# An antibody Fv against a DUF6922 domain-containing protein

The binder covers a surface of helices and adjoining loops on a DUF6922 domain-containing protein from Bacteroidota. Nonpolar side chains lie there among amides and charged groups, offering both packing surfaces and hydrogen-bond partners.

Target sequence: MEKNKIWFIHRILEYGLLRDWVFILKKYGIDEIAQIAINLKDLDKKTISLISVLSGVPKENFLCYNTEASNQKHWNLKKVNE

Starting Fv: VH: DVQLQESGPSLVKPSQTLSLTCSVTGDSISAGFWSWIRKFPGNRLEYMGYVNYDGDTLYNPSLKSRISITRDTSKNQYYLDLNSVTTEDTATYYCANILNFYWGQGTLVTVSA VL: DIVLTQSPATLSVTPGNSVSLSCRASQSVSTNLHWYQQKSHESPRLLIKFSSKSASGIPSRFSGSGSGTDFTLSINSVETEDFGMYFCQQSFGRLYTFGGGTKLEIK

Here is the predicted structure of the unmutated complex.
């Protein structure tokens, strides 16, 4: 599953049940999951926090950590005007 | 069975735009992260950036004002444009899916008057 | 930027002997450190991923270890085909960086 690994992990991180998470953790390990996850733009705060705790990667290394915080403040203002 | 192949001119004049194409077979560029990396004379490697599954980009800050990475999913190709080149941009350029550890063969681009 | 410092810059070895190559990171990269071999006119070949995991098809004489800031690539019983450049690369942050390389020469 090398050519679809990133898509598959992304789907599980977004929509997966606990058993799906256990599967990818056993198959790939937290370090590879974290390497992929820090580049994903659409992870919620709980998912970022969980991966950060499990991997030791700081939350600020995640692409969507700063975007989500900025979006909450910035997008609320922009969405009203747009 | 995933293959990446760089193509483009081997000689570019200073101040011009260096433009390269990466042709991908065995995988779809609609998923994942598709990168450019260069190796200078003297063996220093520099990560340049990627275009991702949604067409969004991440660029090395040292190149941000000069670099553009784009894609054409119908051709399964992605592209590098590096503006305003100098002789210091002479390097072997690789396309790569570095998160899956796939590399192209590399293409030497010389910037010379 | 996370700076990766490789040492030695050049390592001469008689085939059959064992060697260790060092990569030191300027800050912790956990186990997000990978090793490549690159021979002249070839693309980089992945040897070890995530510090210690062998890539598919890599001979068992190649092994990796380390975590945090100090990493080692070990080659047991070096063969003549092993000469070339060796690079480390980190993927702890989104801006990937590479070490300066170690050239392995046959003595």
């Amino acid at each position: 599953m090398e050519k679809n690994k990133i898509w598959f992990i992304h789907r599980i991180l977004e929509y997966g049940l606990l058993r799906d998470w256990v599967f990818i953790l056993k198959k790939y390990g937290i370090d590879e999951i974290a390497q992929i996850a820090i580049n994903l733009k659409d992870l919620d705060k709980k998912t970022i926090s969980l991966i950060s705790v499990l991997s030791g990667v700081p939350k600020e290394n995640f692409l969507c950590y700063n975007t989500e915080a900025s979006n909450q403040k910035h997008w609320n203002l922009k969405k009203v005007n747009e | 069975d995933v293959q990446l192949q760089e193509s483009g001119p081997s000689l570019v004049k200073p101040s011009q735009t260096l433009s390269l194409t990466c042709s991908v077979t065995g995988d779809s560029i609609s998923a994942g992260f598709w990168s450019w990396i260069r190796k200078f004379p003297g063996n220093r490697l520099e990560y340049m950036g990627y275009v991702n599954y949604d067409g969004d980009t991440l660029y090395n800050p040292s190149l941000k004002s000069r670099i553009s990475i784009t894609r054409d999913t119908s051709k399964n190709q992605y592209y590098l444009d590096l503006n305003s080149v100098t002789t210091e941009d002479t390097a072997t350029y690789y396309c790569a899916n570095i998160l899956n550890f796939y590399w192209g063969q590399g293409t030497l681009v010389t910037v010379s008057a | 930027d996370i700076v990766l410092t490789q040492s030695p810059a050049t390592l001469s070895v008689t085939p059959g002997n064992s060697v260790s190559l060092s990569c030191r990171a300027s800050q912790s990269v956990s186990t997000n450190l990978h090793w490549y071999q690159q021979k002249s006119h070839e693309s980089p070949r992945l040897l070890i991923k995530f510090s210690s995991k062998s890539a598919s098809g890599i001979p068992s004489r190649f092994s990796g270890s380390g975590s945090g800031t100090d990493f080692t690539l070990s080659i047991n019983s070096v063969e003549t085909e092993d000469f070339g450049m060796y690079f480390c690369q980190q993927s702890f942050g989104r801006l990937y960086t590479f070490g300066g390389g170690t050239k392995l020469e046959i003595k």

Every structure and binding effect described here is a computational prediction, not a measurement. Numbering is sequential along each chain, and residues without a heavy-chain or light-chain label belong to the target.

Initially, the heavy chain covers Ile6, Leu40 and Lys41, the light chain covers Asp31, Val57 and Leu63, and both reach Gln35 and Asn39. Each candidate is made from and compared with the parent, the best design so far.

## Candidate 1: glycine in place of heavy-chain Tyr53, leucine in place of light-chain Arg94

This pair greatly weakens predicted affinity. In the parent, the CDR-H2 tyrosine rests against His10 and Leu40 and hydrogen-bonds to the Lys41 backbone. The CDR-L3 arginine lies along Ile38, Asn39 and Leu63 and bonds to the Asn61 backbone.

The candidate cannot be placed reliably on the target. Losing a ring and two hydrogen-bonding groups is a plausible cause, but the edits cannot be judged separately. The parent stays.

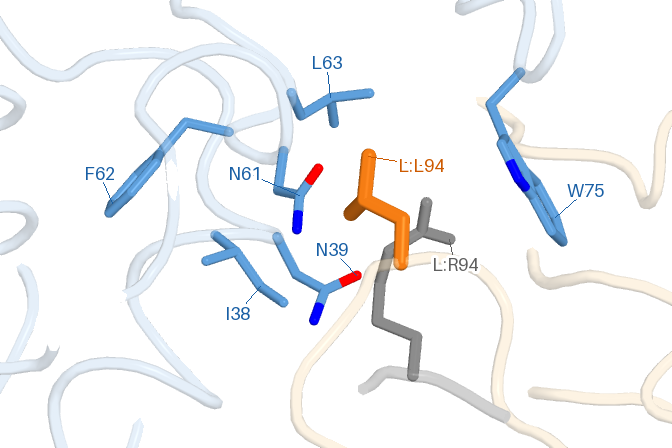
Leucine in place of light-chain Arg94 near Ile38, Asn39 and Leu63, with the old side chain gray, the new one orange and target residues blue. The close-ups each come from a single predicted structure, whose polar contacts are dashed; the description keeps to bonds found in a majority of the models.

## Candidate 2: arginine in place of heavy-chain Tyr53, serine in place of heavy-chain Asp54

Engineered into the parent, these edits are predicted to loosen binding sharply. They remove the tyrosine ring and the neighbouring carboxylate, which forms a salt bridge with Lys41. No dependable bound structure emerges, though trading a negative charge for a positive one near a lysine is probably unfavorable. Neither edit is kept.

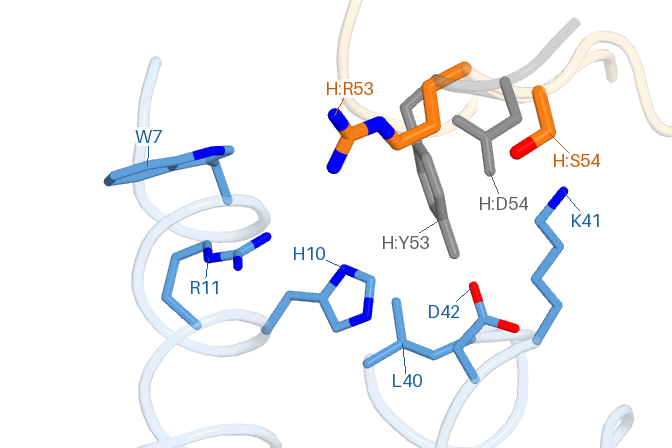
Arginine and serine in place of heavy-chain Tyr53 and Asp54, laid onto the parent's pose near His10, Leu40 and Lys41.

## Candidate 3: phenylalanine in place of heavy-chain Leu99, leucine in place of light-chain Gly93

The computed binding outlook is positive. Heavy-chain Leu99, in CDR-H3, touches Ile6 and Gln35; phenylalanine keeps both and also reaches Ile36 and Asn39. In CDR-L3, glycine only grazes Ile38 and Asn61, whereas leucine settles against Asn61.

Elsewhere, light-chain Phe50 and Ser91 give up packing and a hydrogen bond, respectively, at Gln35, and light-chain Tyr96 loses its bond to Asn39. The broader packing apparently outweighs these losses, although neither edit can take sole credit. Both carry forward.

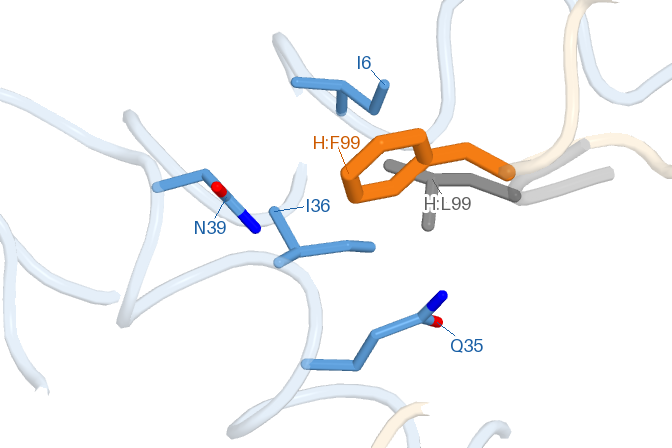
Phenylalanine in place of heavy-chain Leu99, with Ile6, Gln35, Ile36 and Asn39.

## Candidate 4: glycine in place of heavy-chain Leu58, proline in place of light-chain Phe92

This candidate is a much weaker predicted binder than the parent. The CDR-H2 leucine makes no lasting target contact, while the CDR-L3 phenylalanine covers Gly56 and Val57. The new binding geometry is uncertain. Proline removes the aromatic ring and may distort its loop, and glycine may make CDR-H2 too flexible. Both are dropped.

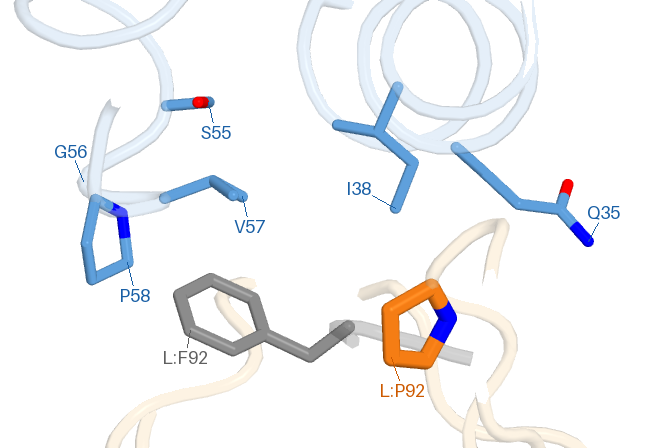
Proline in place of light-chain Phe92, laid onto the parent's pose near Gly56, Val57 and Pro58.

## Candidate 5: isoleucine in place of light-chain Thr31, tryptophan in place of light-chain Phe92

Together these edits are expected to impair binding. The CDR-L1 threonine hydrogen-bonds to Asp31 through both side chain and backbone; isoleucine merely leans on it. Tryptophan covers Val57 and Pro58 instead of Gly56 and Val57.

Light-chain Ser30 and Asn32 each lose a contact with Asp31 too, and light-chain Lys53 releases the Tyr28 backbone, although light-chain Ser91 regains its bond to Gln35. Depriving a carboxylate of polar partners may explain the decline. The parent is retained.

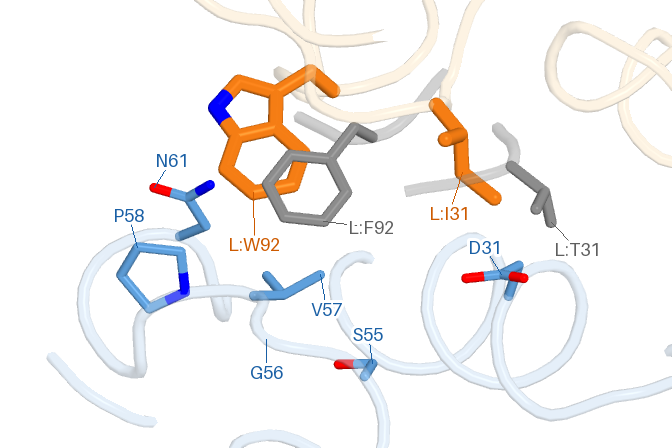
Isoleucine and tryptophan in place of light-chain Thr31 and Phe92, with Asp31, Val57 and Pro58.

## Candidate 6: glutamine in place of light-chain Asn32

Assessed for target binding, this candidate is predicted to hold more strongly than the parent. The CDR-L1 asparagine touches and hydrogen-bonds to Asp31. Glutamine, one methylene longer, bonds to that residue's backbone instead.

Its neighbours adjust. Light-chain Ser30 switches from Asp31 to the Ser55 backbone, light-chain Phe50 recovers Gln35, and the backbone of light-chain Phe92 bonds to Asn61. Packing is lost between light-chain Phe92 and Gly56, and between light-chain Leu93 and Asn61. The longer amide seems to permit a better polar network, and it carries forward.

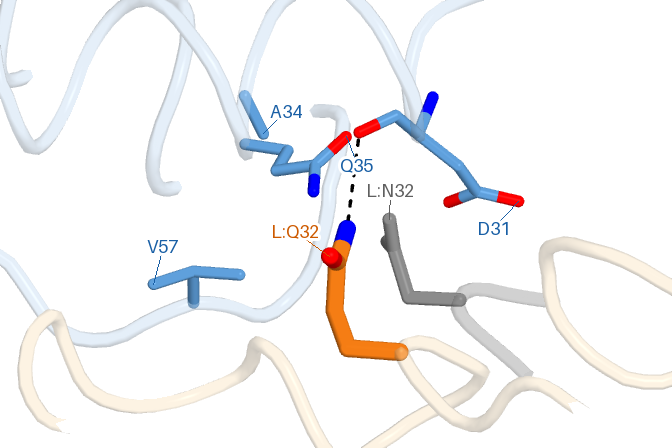
Glutamine in place of light-chain Asn32, with Asp31, Ala34, Gln35 and Val57.

## Candidate 7: valine in place of heavy-chain Phe33, leucine in place of heavy-chain Tyr102

Predicted affinity falls steeply with this pair. The CDR-H1 phenylalanine spans Ile6, Asn39 and Leu40, but valine reaches only Asn39. The CDR-H3 tyrosine just brushes Met1, and its replacement has no stable contact.

The binder shifts, gaining light-chain contacts at Asp31. Heavy-chain Tyr50 loses packing at Asn39, heavy-chain Asp56 its salt bridge to Lys41, and heavy-chain Asn100 its bond to Lys5. The phenylalanine may therefore help seat the whole heavy chain. Neither edit is kept.

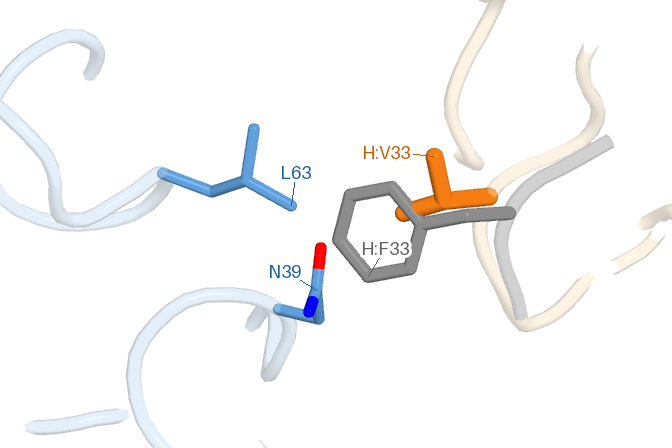
Valine in place of heavy-chain Phe33 near Asn39 and Leu63, with the parent laid onto the new pose.

## Candidate 8: histidine in place of light-chain Arg94

Built into the parent, histidine loosens modelled binding. Arginine here lies against Ile38 and Leu63. Histidine keeps Leu63, touches Asn39, and hydrogen-bonds to Asn39 and the Asn61 backbone. However, it leaves Ile38, and light-chain Tyr96 loses a bond to Gln35. New hydrogen bonds need not repay such losses, perhaps because they only replace bonds to water. Arginine stays.

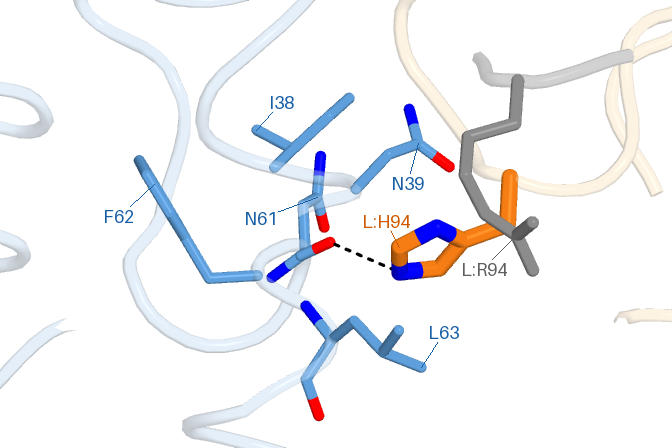
Histidine in place of light-chain Arg94, with Ile38, Asn39, Asn61 and Leu63.

## Candidate 9: threonine in place of heavy-chain Phe33, arginine in place of heavy-chain Tyr50

The predicted outlook for binding is strongly negative. Threonine abandons Ile6 and Leu40 and scarcely reaches Asn39. In CDR-H2, arginine preserves tyrosine's hydrogen bond to Asn39 but not its packing.

Heavy-chain Asp56 and Asn100 again lose their lysine partners, and new bonds to the target backbone at Asn39 and Lys41 do not compensate. Removing two rings around Asn39 probably leaves this patch poorly covered. The parent stands.

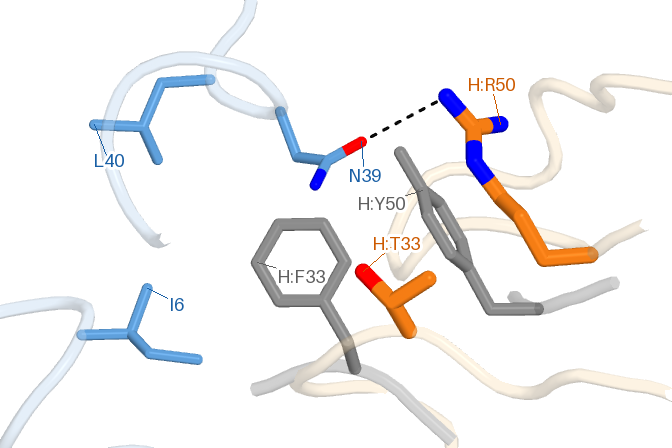
Threonine and arginine in place of heavy-chain Phe33 and Tyr50, with Ile6, Asn39 and Leu40.

## Candidate 10: valine in place of heavy-chain Tyr53, proline in place of light-chain Leu93

These edits are expected to impair binding severely. The tyrosine covers His10 and Leu40, while the leucine only skims Ile38 and Asn61. Without a trustworthy model of the new complex, explanations are tentative: valine may be too short to replace the ring, and proline may bend CDR-L3. Both are discarded.

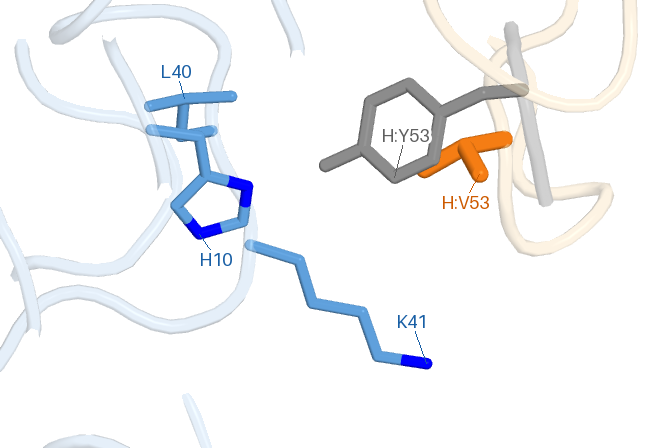
Valine in place of heavy-chain Tyr53, with His10, Leu40 and Lys41.

## Candidate 11: glycine in place of heavy-chain Asp27, asparagine in place of heavy-chain Tyr102

This candidate is computed to bind about as strongly as the parent. The CDR-H1 aspartate has no persistent contact in this parent, and the tyrosine hardly meets Met1. Neither replacement engages the target, which suggests tolerant positions at the rim. The parent is unchanged.

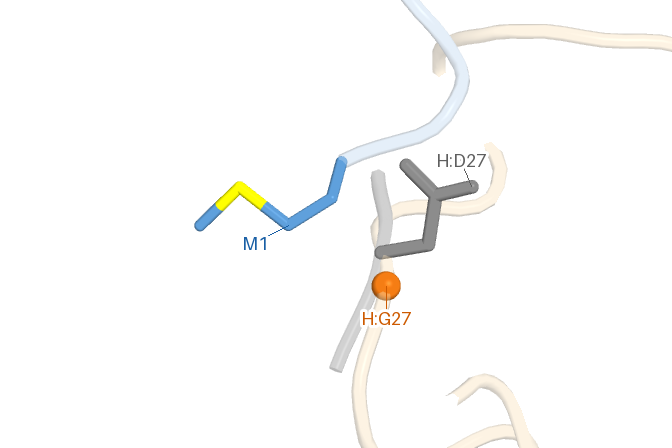
Glycine in place of heavy-chain Asp27, with target Met1.

## Candidate 12: tyrosine in place of heavy-chain Phe99, methionine in place of light-chain Leu93

The pair weakens predicted affinity. Phenylalanine contacts Ile6, Ile36 and Asn39; tyrosine trades Ile36 for Gln35 and adds a hydrogen bond to Asn39. Methionine, like leucine, only grazes Ile38 and Asn61.

Heavy-chain Tyr53 gains a bond to the Lys41 backbone, but heavy-chain Phe33 loses Leu40. The added hydroxyl may disturb nonpolar packing, though its effect is not isolated. Neither edit carries forward.

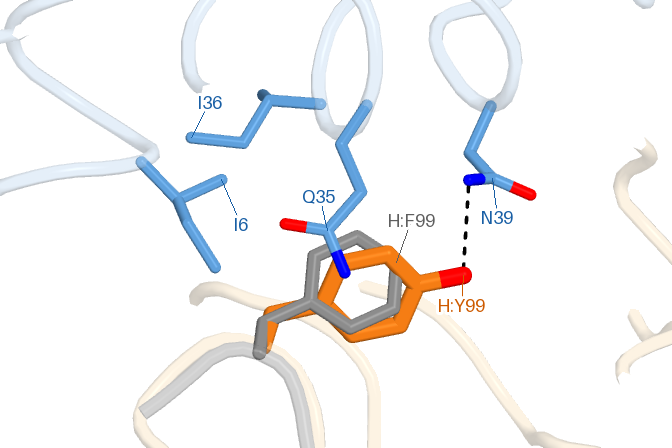
Tyrosine in place of heavy-chain Phe99, with Ile6, Gln35, Ile36 and Asn39.

## Candidate 13: leucine in place of heavy-chain Ile98, tyrosine in place of heavy-chain Phe101

Introduced into the parent, these edits tighten predicted binding. Neither original CDR-H3 residue holds a target contact, and both replacements merely brush Gln35. Heavy-chain Tyr53 gains its bond to the Lys41 backbone, while heavy-chain Phe99 loses Asn39. These contacts do not explain the gain; a change in loop shape is one possibility. Both edits are kept.

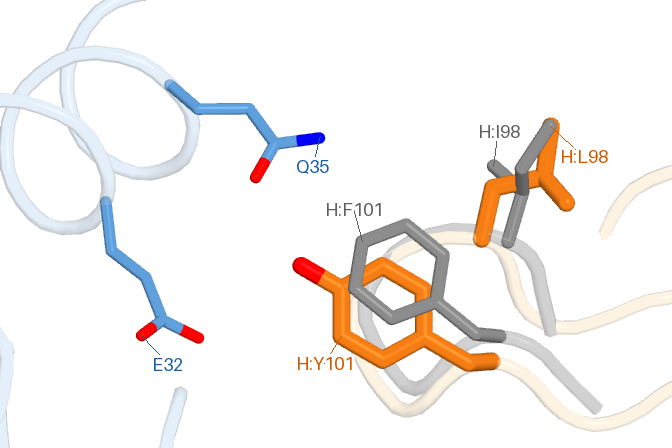
Leucine and tyrosine in place of heavy-chain Ile98 and Phe101, with Glu32 and Gln35.

## Candidate 14: glutamate in place of heavy-chain Asn100

The computed binding outlook is roughly neutral. A hydrogen bond from CDR-H3 to Lys5 becomes a salt bridge. Heavy-chain Phe99 regains Asn39, while heavy-chain Asp27 loses Lys3. The cost of stripping water from the charges may cancel their attraction. Asparagine stays.

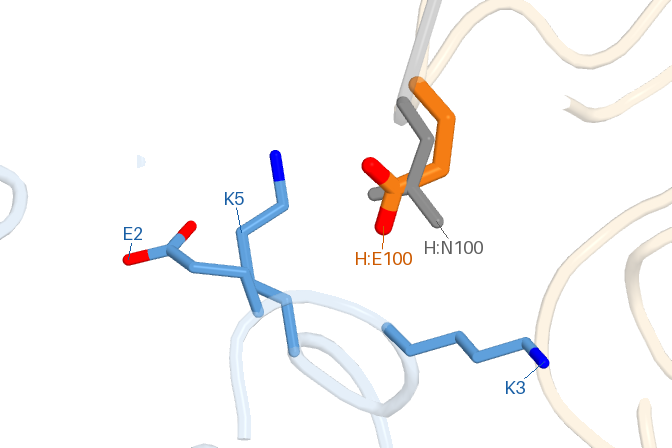
Glutamate in place of heavy-chain Asn100, with Glu2, Lys3 and Lys5.

## Candidate 15: arginine in place of heavy-chain Asp56, threonine in place of heavy-chain Phe99

With these edits, the Fv is a far weaker predicted binder than the parent. In CDR-H2, a salt bridge to Lys41 gives way to two nearby positive charges. Threonine retains phenylalanine's contacts with Ile6 and Ile36 and its backbone bond to Lys5, but loses Gln35. Heavy-chain Gly26 also loses its bond to Lys3. Repulsion and reduced packing may both contribute, and the parent remains.

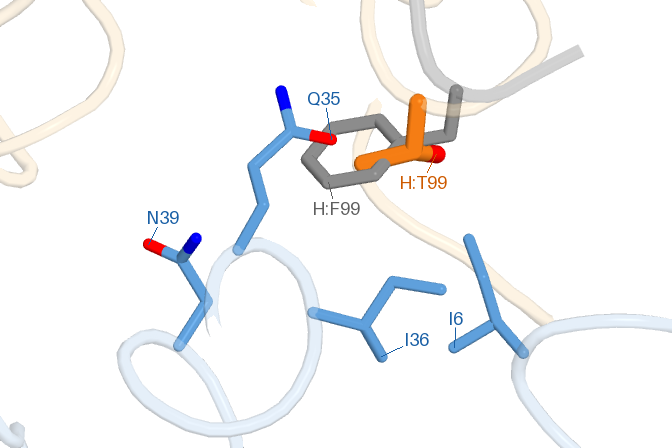
Threonine in place of heavy-chain Phe99, with Ile6, Gln35, Ile36 and Asn39.

## The resulting design

Candidate 13 is the best overall, with a confidently modelled interface and far better predicted binding than the start. It carries heavy-chain Leu98, Phe99 and Tyr101, and light-chain Gln32 and Leu93.

Final Fv: VH: DVQLQESGPSLVKPSQTLSLTCSVTGDSISAGFWSWIRKFPGNRLEYMGYVNYDGDTLYNPSLKSRISITRDTSKNQYYLDLNSVTTEDTATYYCANLFNYYWGQGTLVTVSA VL: DIVLTQSPATLSVTPGNSVSLSCRASQSVSTQLHWYQQKSHESPRLLIKFSSKSASGIPSRFSGSGSGTDFTLSINSVETEDFGMYFCQQSFLRLYTFGGGTKLEIK

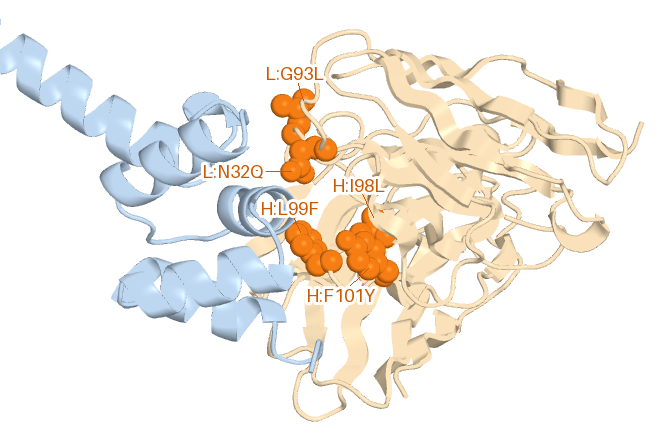
The whole final complex, with the target pale blue, the binder pale orange and side chains that differ from the start as orange spheres.

## What this target wants from a binder

The predictions favor aromatic rings over the nonpolar patch: heavy-chain Phe33 on Ile6 and Leu40, heavy-chain Phe99 on Ile6 and Ile36, heavy-chain Tyr50 beside Asn39, and heavy-chain Tyr53 on His10 and Leu40. They also favor acidic heavy-chain residues 54 and 56 facing Lys41, and the heavy-chain Leu98 and Tyr101 pair. These preferences are inferred from paired edits.

On the light chain, single edits support glutamine over asparagine at 32, reaching the Asp31 backbone, and arginine over histidine at 94, spanning Ile38 and Leu63. Paired edits suggest keeping a hydrogen-bond donor at light-chain 31 and phenylalanine at light-chain 92.

The predictions disfavor shrinking the contact rings, placing positive charge near Lys41, and putting proline at light-chain 92 or 93. They also caution against trading nonpolar packing for an extra hydrogen bond to Asn39.